# Mutational steps in a nanobody against a bacterial response regulator domain

The target was a response regulatory domain-containing protein from Bacteria, and the sequence used may be only one domain of it. Domains of this family typically act as receivers in bacterial signalling.

Target sequence: MANEIVLVYSDNSLVRAAIKRAITPSPSPESAPITIKEFATADALRGYFDDKGQAALVIVDGEATPEGGLGLARQLKDEIYQAPPIVGIIAREADRWLATWARVDAIAFHPIDPRALAREVAVLLTQKMVVSSASSQPSH

The binder was a nanobody, a single antibody domain that contacts its target mainly through three loops, CDR1, CDR2 and CDR3.

Starting nanobody sequence: QVQLQESGGGLVQAGGSLRLSCAVSGISASDYKNYWYRQAPGKQRELVAIIFGGFLTAYADSAKGRFTISRDNTKNTVYLQMDNLKPEDTAVYYCNAAKGRQEYWGQGTQVTVSS

Modelled complex:
Amino acid sequence: MANEIVLVYSDNSLVRAAIKRAITPSPSPESAPITIKEFATADALRGYFDDKGQAALVIVDGEATPEGGLGLARQLKDEIYQAPPIVGIIAREADRWLATWARVDAIAFHPIDPRALAREVAVLLTQKMVVSSASSQPSH
Amino acid sequence: QVQLQESGGGLVQAGGSLRLSCAVSGISASDYKNYWYRQAPGKQRELVAIIFGGFLTAYADSAKGRFTISRDNTKNTVYLQMDNLKPEDTAVYYCNAAKGRQEYWGQGTQVTVSS
């Protein structure tokens, strides 16, 4: 059983640890086991994709510094063909608007609620597994 | 002591331009998400623009294409350039700096656009 790769971005190691505790070994009993790759800088995460790294999901800390995770999320959505789903973690309700701007697929809040985060991750990993039939259909 | 001080408001005719400034002291503006909000009479305060994470920007639909947020880190100042102003842009404009749950507000500057 192949593990799905989940990328986690925050400059704060305590935030990364909280995310890991919430979703390992899997985010739900129905989910396949996951492997987490942690990134303390936005440049390292961009470099992973530049090196053709694969991911089933990305979790970004919207409070990360010096580069906030929602800006990184927007860049990934803009630049990567078929970018993976993204969970954005935000600290204020007012930042929900910015998460929408970044086109994240789900929102979680600081301080991290493990059940809420795990639920969002499980949903997105399931939706990613849907196979499109459009490529096998005649286009006329 | 942290202070955000807006300036540059005033009376302008429709189609005109104004540049608002938010002078920030006591913190480095670049360490925060920097917002412009506005509140028209009888309305709720609404987001206009944000600059964050270096020079990333986003705008409310009502501001897109007409307003530009920017930041000069050497002057520790956030700007809102407002072009092609309309009477419905009349409001008190506020700057806000936020990081986590910590936030600071300016006192606001009045913008009045006459037809």

Residues were numbered sequentially along each chain, not by an antibody scheme. Structures and binding effects alike were inferred by computation in this work; none was observed by experiment.

The site on the target combined two kinds of surface. One was greasy, formed by W97, L98 and W101 with G71 beside them. The other was polar: E63 and D95 carried negative charge, R92 carried positive charge, and the loop from E63 to G68 exposed backbone groups. In the starting model, binder residues I50, F52, L56 and A58 of CDR2 lay on the greasy part, joined by the framework residue L47 on W97. Binder K33 of CDR1 formed salt bridges with E63 and D95, while Y35 hydrogen-bonded to D95 and R92. In CDR3, E103 paired with R92, A98 rested on R92, and the backbone of G100 hydrogen-bonded to E63.

Each step below was compared with the best design so far, called the template.

## Step 1: A58->P

Binder A58, at the end of CDR2, made small contacts with target W97 and W101. The mutation exchanged one small nonpolar residue for a larger, more rigid one. With A58->P, binding was predicted to improve by a large margin, and P58 entered the template. The proline touched W97, L98 and W101. Its larger nonpolar surface probably suited this greasy patch better than alanine did.

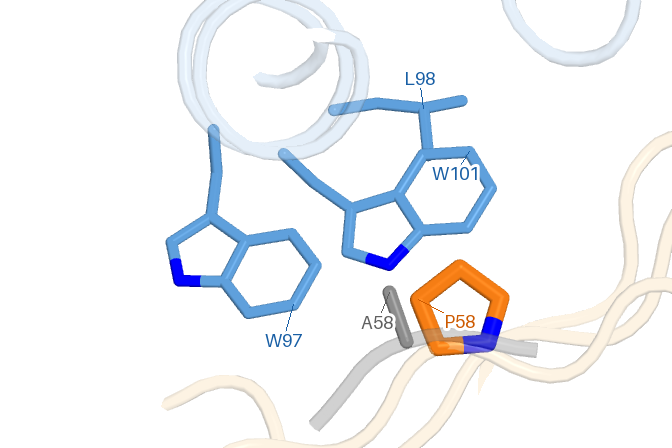
Close-up of A58->P, with the old side chain in gray, the new one in orange and target residues W97, L98 and W101 in blue. Here and below, any dashes link polar atoms that lie close in one sampled model; the description keeps to bonds found in a majority of the models.

## Step 2: K33->Y, F52->I and A98->Q

Three positions changed together. K33 bridged target E63 and D95, hydrogen-bonded to the backbone of G62 and lay against L98. F52 covered G71, L98 and W101, and A98 touched R92. With K33->Y, F52->I and A98->Q, the predicted hold of the binder on the target loosened greatly, and the template was kept. The model gave no reliable placement for the variant, so its new contacts could not be read. Tyrosine lacks the positive charge with which lysine answered two acids, a likely but unisolated part of the loss.

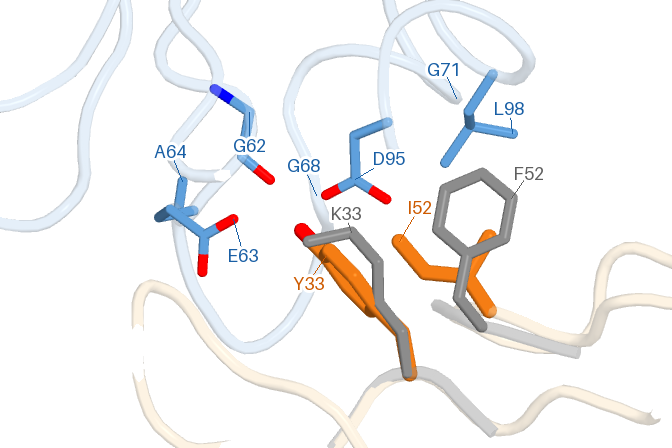
Close-up of K33->Y and F52->I, laid onto the earlier design's pose, near target residues E63, D95, G71 and L98.

## Step 3: F52->Y, P58->R and Y59->N

The template's F52 lay on target G71, L98 and W101, and P58 on W97, L98 and W101, while Y59 only grazed W97. In silico, F52->Y, P58->R and Y59->N together should lower affinity for the target substantially, and none was carried forward. Y52 gained hydrogen bonds to the backbone of G62, G69 and L70, but lost its contact with W101. R58 kept only W97, N59 still grazed it, and K33 lost its contacts with G62 and L98. A charged arginine was probably a poorer match than proline for the greasy patch, though the three effects cannot be separated.

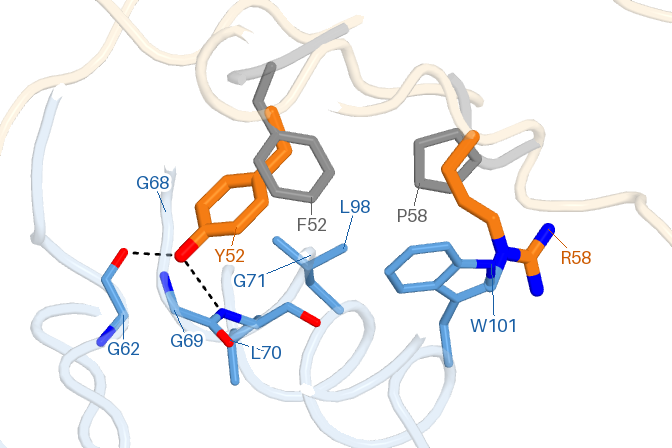
Close-up of F52->Y and P58->R near target residues G62, G69, L70, L98 and W101.

## Step 4: K33->N, I50->M and L56->H

K33 again supplied the salt bridges to target E63 and D95. I50 lay against W97 and L98, and L56 against G71. The K33->N, I50->M and L56->H variant was set against the template, and its predicted binding was found to be far inferior. The template therefore stood. No dependable pose was obtained, which left the new contacts unknown. Asparagine is polar but uncharged, so the loss of lysine's charge beside two acids may have contributed; the shares of M50 and H56 remained unresolved.

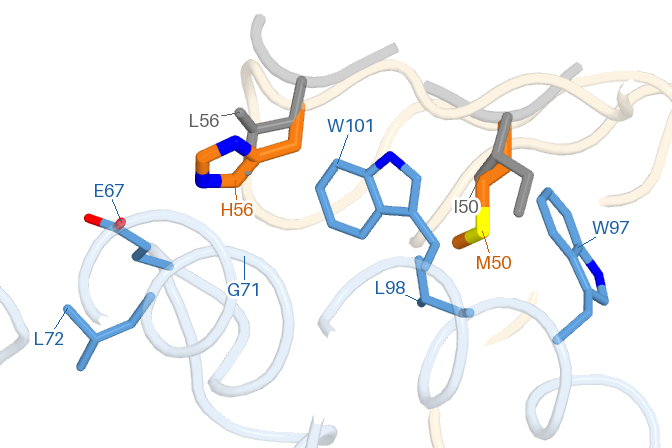
Close-up of I50->M and L56->H near target residues G71, W97, L98 and W101.

## Step 5: G53->T

G53, in the middle of CDR2, made only slight contact with target P66. Threonine added a small, branched side chain able to hydrogen-bond. The verdict on G53->T was strongly reduced predicted binding, and G53 was retained. T53 gained nothing beyond the same slight contact with P66, while the neighboring F52 lost its contact with W101. The added bulk may have disturbed how F52 sat on the greasy patch.

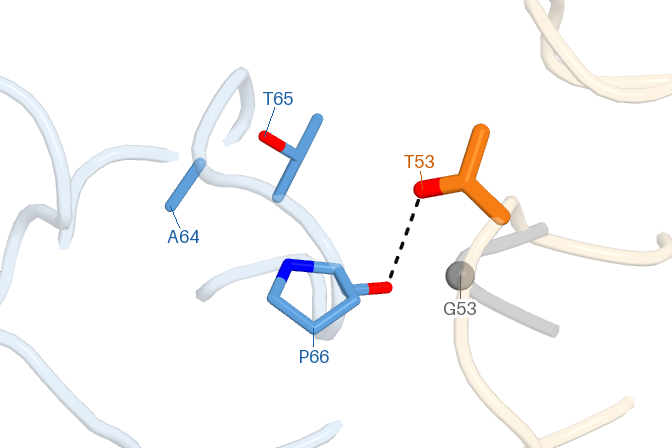
Close-up of G53->T, with the old binder laid onto the new pose, near target residues A64, T65 and P66.

## Step 6: F52->L, G53->T and K99->R

Here G53->T was combined with two other mutations. F52 covered target G71, L98 and W101, G53 lay near P66, and K99 of CDR3 came only marginally close to E63. The effect of F52->L, G53->T and K99->R on predicted binding was positive, and all three joined the template. L52 kept L98 and W101 but gave up G71. T53 now hydrogen-bonded to the backbone of P66 and G68, R99 remained marginal, and K33 lost its bond to the backbone of G62. The smaller leucine may have given threonine room to reach the loop, although the role of K99->R was not isolated.

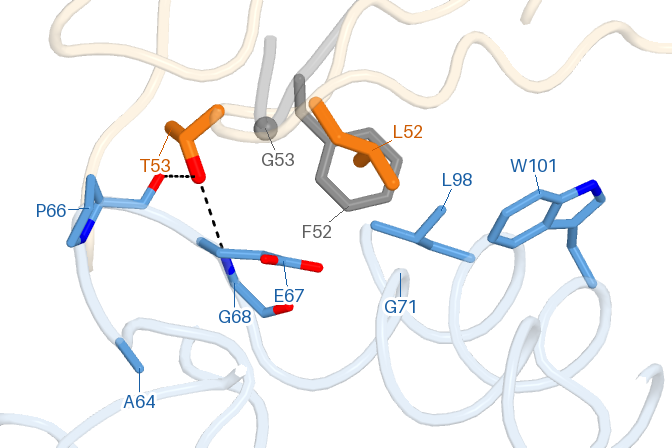
Close-up of F52->L and G53->T near target residues P66, G68, G71, L98 and W101.

## Step 7: A98->L, G100->F and R101->S

All three mutations fell in CDR3. A98 rested on target R92, the backbone of G100 hydrogen-bonded to E63, and R101 made slight contact with A91. With A98->L, G100->F and R101->S, predicted binding weakened sharply, and the template was unchanged. The variant's placement was too uncertain for contacts to be assigned. Large nonpolar side chains at 98 and 100 were probably a poor match for charged R92 and E63.

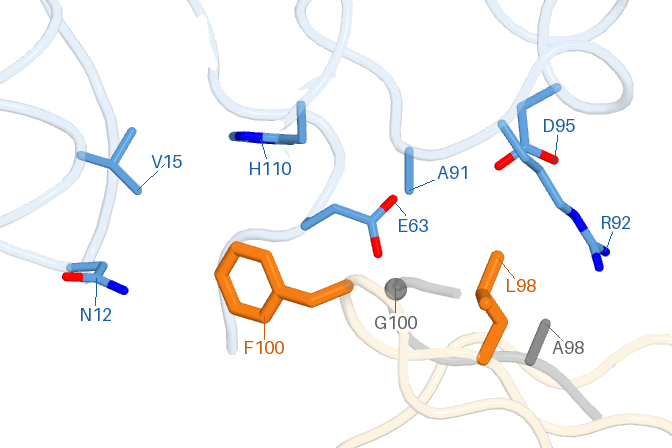
Close-up of G100->F and A98->L near target residues E63, A91, R92 and H110.

## Step 8: T53->L and P58->F

T53 hydrogen-bonded to the backbone of target P66 and G68, and P58 covered W97, L98 and W101. Both replacements were larger and nonpolar. With T53->L and P58->F, the hold of the binder on the target was predicted to loosen greatly, so T53 and P58 stayed. No trustworthy pose emerged. Leucine's side chain cannot hydrogen-bond, which would remove T53's link to the loop; what phenylalanine did at 58 could not be told apart.

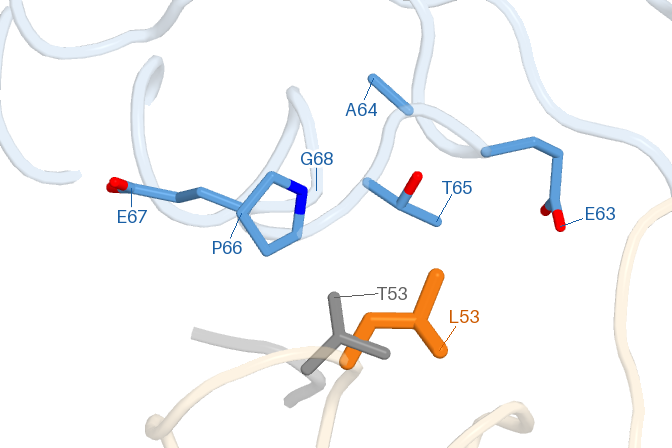
Close-up of T53->L near target residues A64, P66 and G68.

## Step 9: T53->N, P58->M and G100->E

T53 and P58 held the same contacts as before, and the backbone of G100 still bonded to target E63. In silico, T53->N, P58->M and G100->E together should lower affinity for the target by a wide margin, and the template was not altered. Again the model could not place the variant convincingly. A likely contributor was E100, whose negative charge would sit close to that of E63.

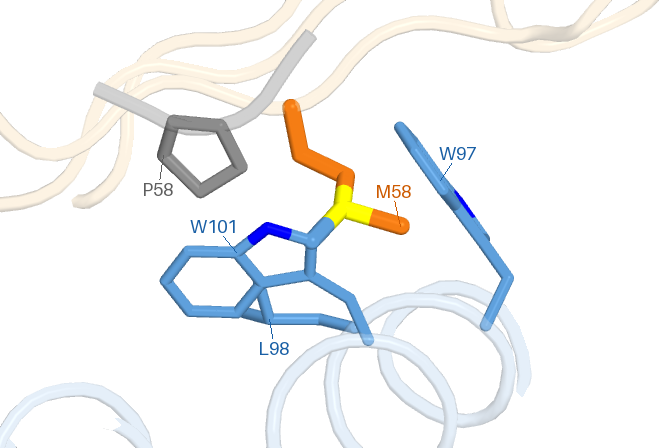
Close-up of P58->M near target residues W97, L98 and W101.

## Step 10: K33->R, A98->E and G100->D

K33 bridged target E63 and D95 and touched L98, A98 lay on R92, and the backbone of G100 bonded to E63. The K33->R mutation preserved the positive charge, while the other two introduced negative ones. The K33->R, A98->E and G100->D variant was set against the template, and its predicted binding was far inferior; nothing was carried forward. Its pose was not resolved with any certainty. Repulsion between D100 and E63 is a plausible cause, but a fault in R33 or E98 could not be excluded.

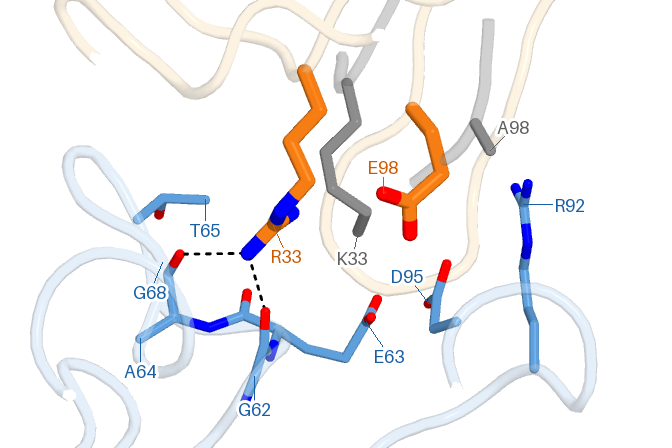
Close-up of K33->R and A98->E near target residues E63, R92 and D95.

## Step 11: L56->S and G100->N

By this point L56 touched target G71, Q75 and W101, and the backbone of G100 kept its hydrogen bond to E63. One mutation shortened a greasy side chain, and the other added a polar, uncharged one. The verdict on L56->S and G100->N was improved predicted binding, and both entered the template. S56 only skimmed G71 and W101, whereas N100 kept the backbone bond and also lay against E63. An uncharged polar side chain probably suited the surroundings of E63, but the two contributions were not separated.

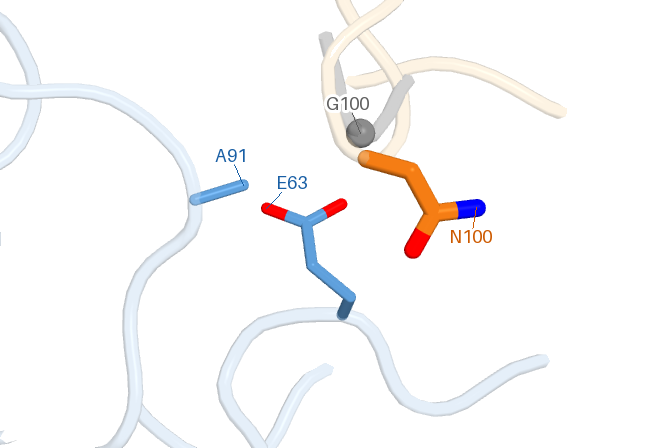
Close-up of G100->N near target residues E63 and A91.

## Step 12: N96->Q

N96, at the start of CDR3, hydrogen-bonded to target R92. Glutamine carries the same amide group on a longer side chain. The effect of N96->Q on predicted binding was positive, and Q96 was carried forward. Yet Q96 merely skimmed R92, and contacts from T53 to P66 and from A98 to R92 disappeared. In return, E103 lay more closely on R92 and S56 on W101. These mixed changes did not clearly explain the gain.

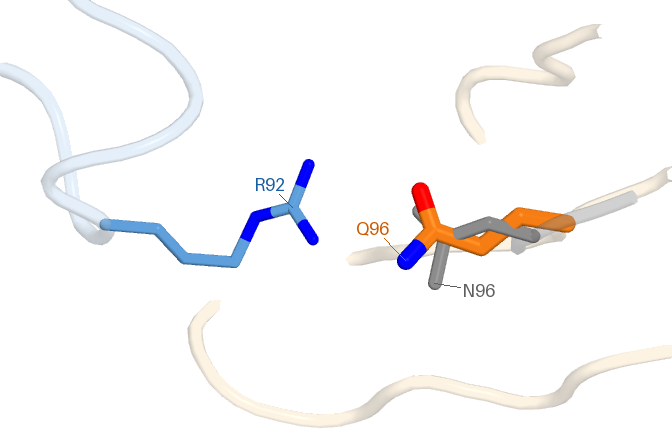
Close-up of N96->Q near target residue R92.

## Step 13: P58->W, N100->Y and R101->Q

P58 covered target W97, L98 and W101, N100 held E63, and R101 hydrogen-bonded to the backbone of H110. With P58->W, N100->Y and R101->Q, binding was predicted to weaken, and the template was retained. W58 lost L98. Y100 kept E63 and added A91 and H110, Q101 bonded to the backbone of A91 instead, and T53 gained the backbone of A64, while S56 left W101. The added contacts did not explain the loss; the larger aromatic side chains may have fitted at some cost elsewhere.

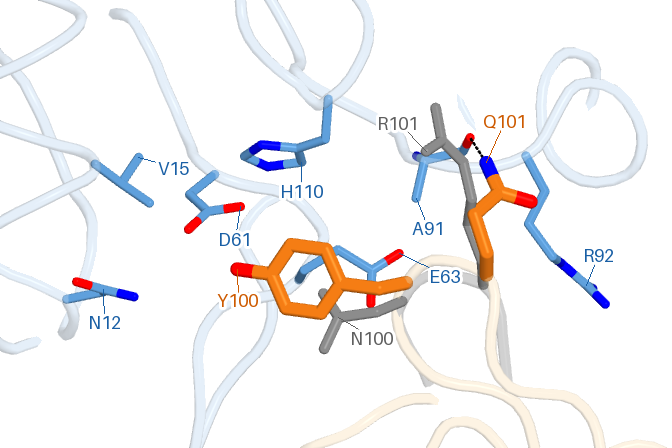
Close-up of N100->Y and R101->Q near target residues E63, A91, R92 and H110.

## Step 14: S56->F

S56 touched target W101, and phenylalanine offered a much larger aromatic surface. With S56->F, the hold of the binder on the target was predicted to be essentially unchanged, and S56 was kept. F56 reached G71 and Q75 as well as W101. This extra nonpolar contact apparently brought no net benefit, which suggests that position 56 was tolerant.

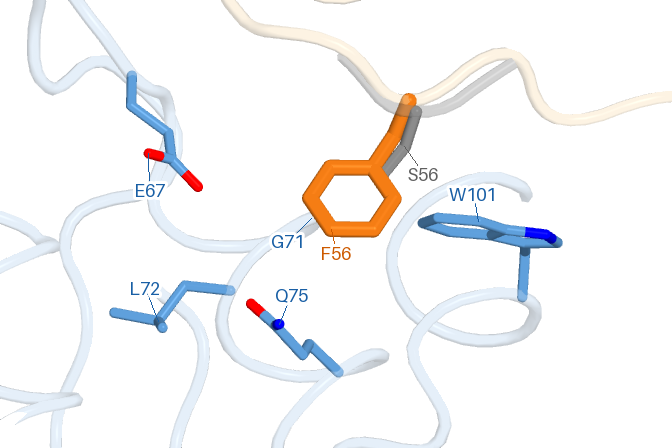
Close-up of S56->F near target residues G71, Q75 and W101.

## Step 15: R101->I

R101 hydrogen-bonded to the backbone of target H110. Isoleucine removed both its charge and its ability to form that bond. In silico, R101->I should not appreciably alter affinity for the target, and R101 remained. I101 skimmed A91 and R92. T53 gained a bond to the backbone of P66, while G54 lost its backbone-to-backbone bond with the same residue. Small gains and losses may have cancelled.

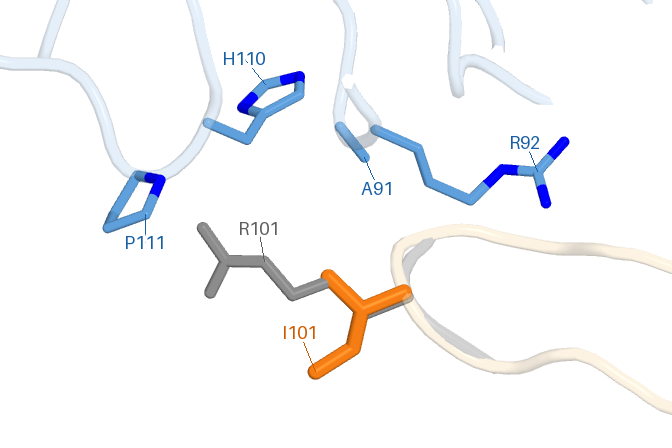
Close-up of R101->I near target residues A91, R92, H110 and P111.

## The final design

The best design was the template from step 12, which carried F52->L, G53->T, L56->S, A58->P, N96->Q, K99->R and G100->N. Its binding was predicted to be far better than that of the starting nanobody, and the model placed its interface with confidence.

Final nanobody sequence: QVQLQESGGGLVQAGGSLRLSCAVSGISASDYKNYWYRQAPGKQRELVAIILTGFSTPYADSAKGRFTISRDNTKNTVYLQMDNLKPEDTAVYYCQAARNRQEYWGQGTQVTVSS

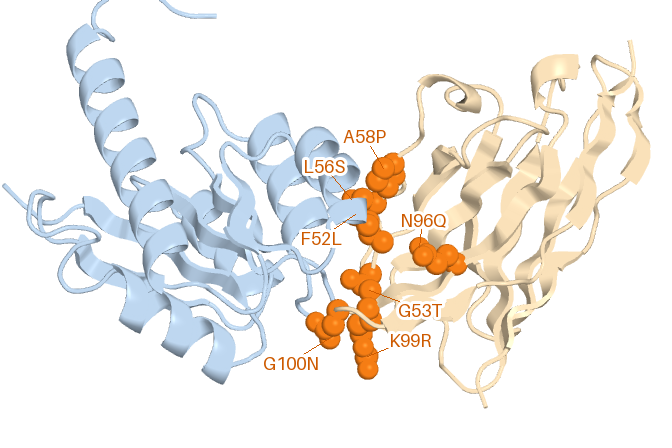
The whole final complex, with the target in pale blue, the binder in pale orange and the side chains that differ from the start as orange spheres.

## What this target wants from a binder

The predictions favored a nonpolar CDR2 surface against target W97, L98 and W101. Proline at binder position 58 had the clearest support, since it was tested alone against alanine. Arginine, phenylalanine, methionine and tryptophan there all appeared in weaker variants, but always with other mutations. Leucine at 52 and isoleucine at 50 completed this surface, with L47 beside them.

At position 53, threonine was favored only in context: it was unfavorable alone beside F52, but part of a gain once L52 and R99 were present. There it could hydrogen-bond to the target's loop backbone.

Lysine at 33 matched the acids E63 and D95. Every variant that replaced it fared much worse, even one that kept the positive charge, though none tested the position alone. Y35 and E103, never varied, supplied polar and charged partners for R92, and Y35 also bonded to D95.

Near E63, position 100 seemed to prefer a small, uncharged residue, with asparagine in the best design. Acidic or bulky aromatic residues there are best avoided, with the caution that they too were tested only in combinations. Glutamine at 96 was favored for reasons the contacts left unclear. Positions 56 and 101 tolerated single changes, and so may offer room for other design needs.

The broader lesson is that more contacts did not guarantee better predicted binding. The predictions favored matching charge, polarity and size to each part of the site.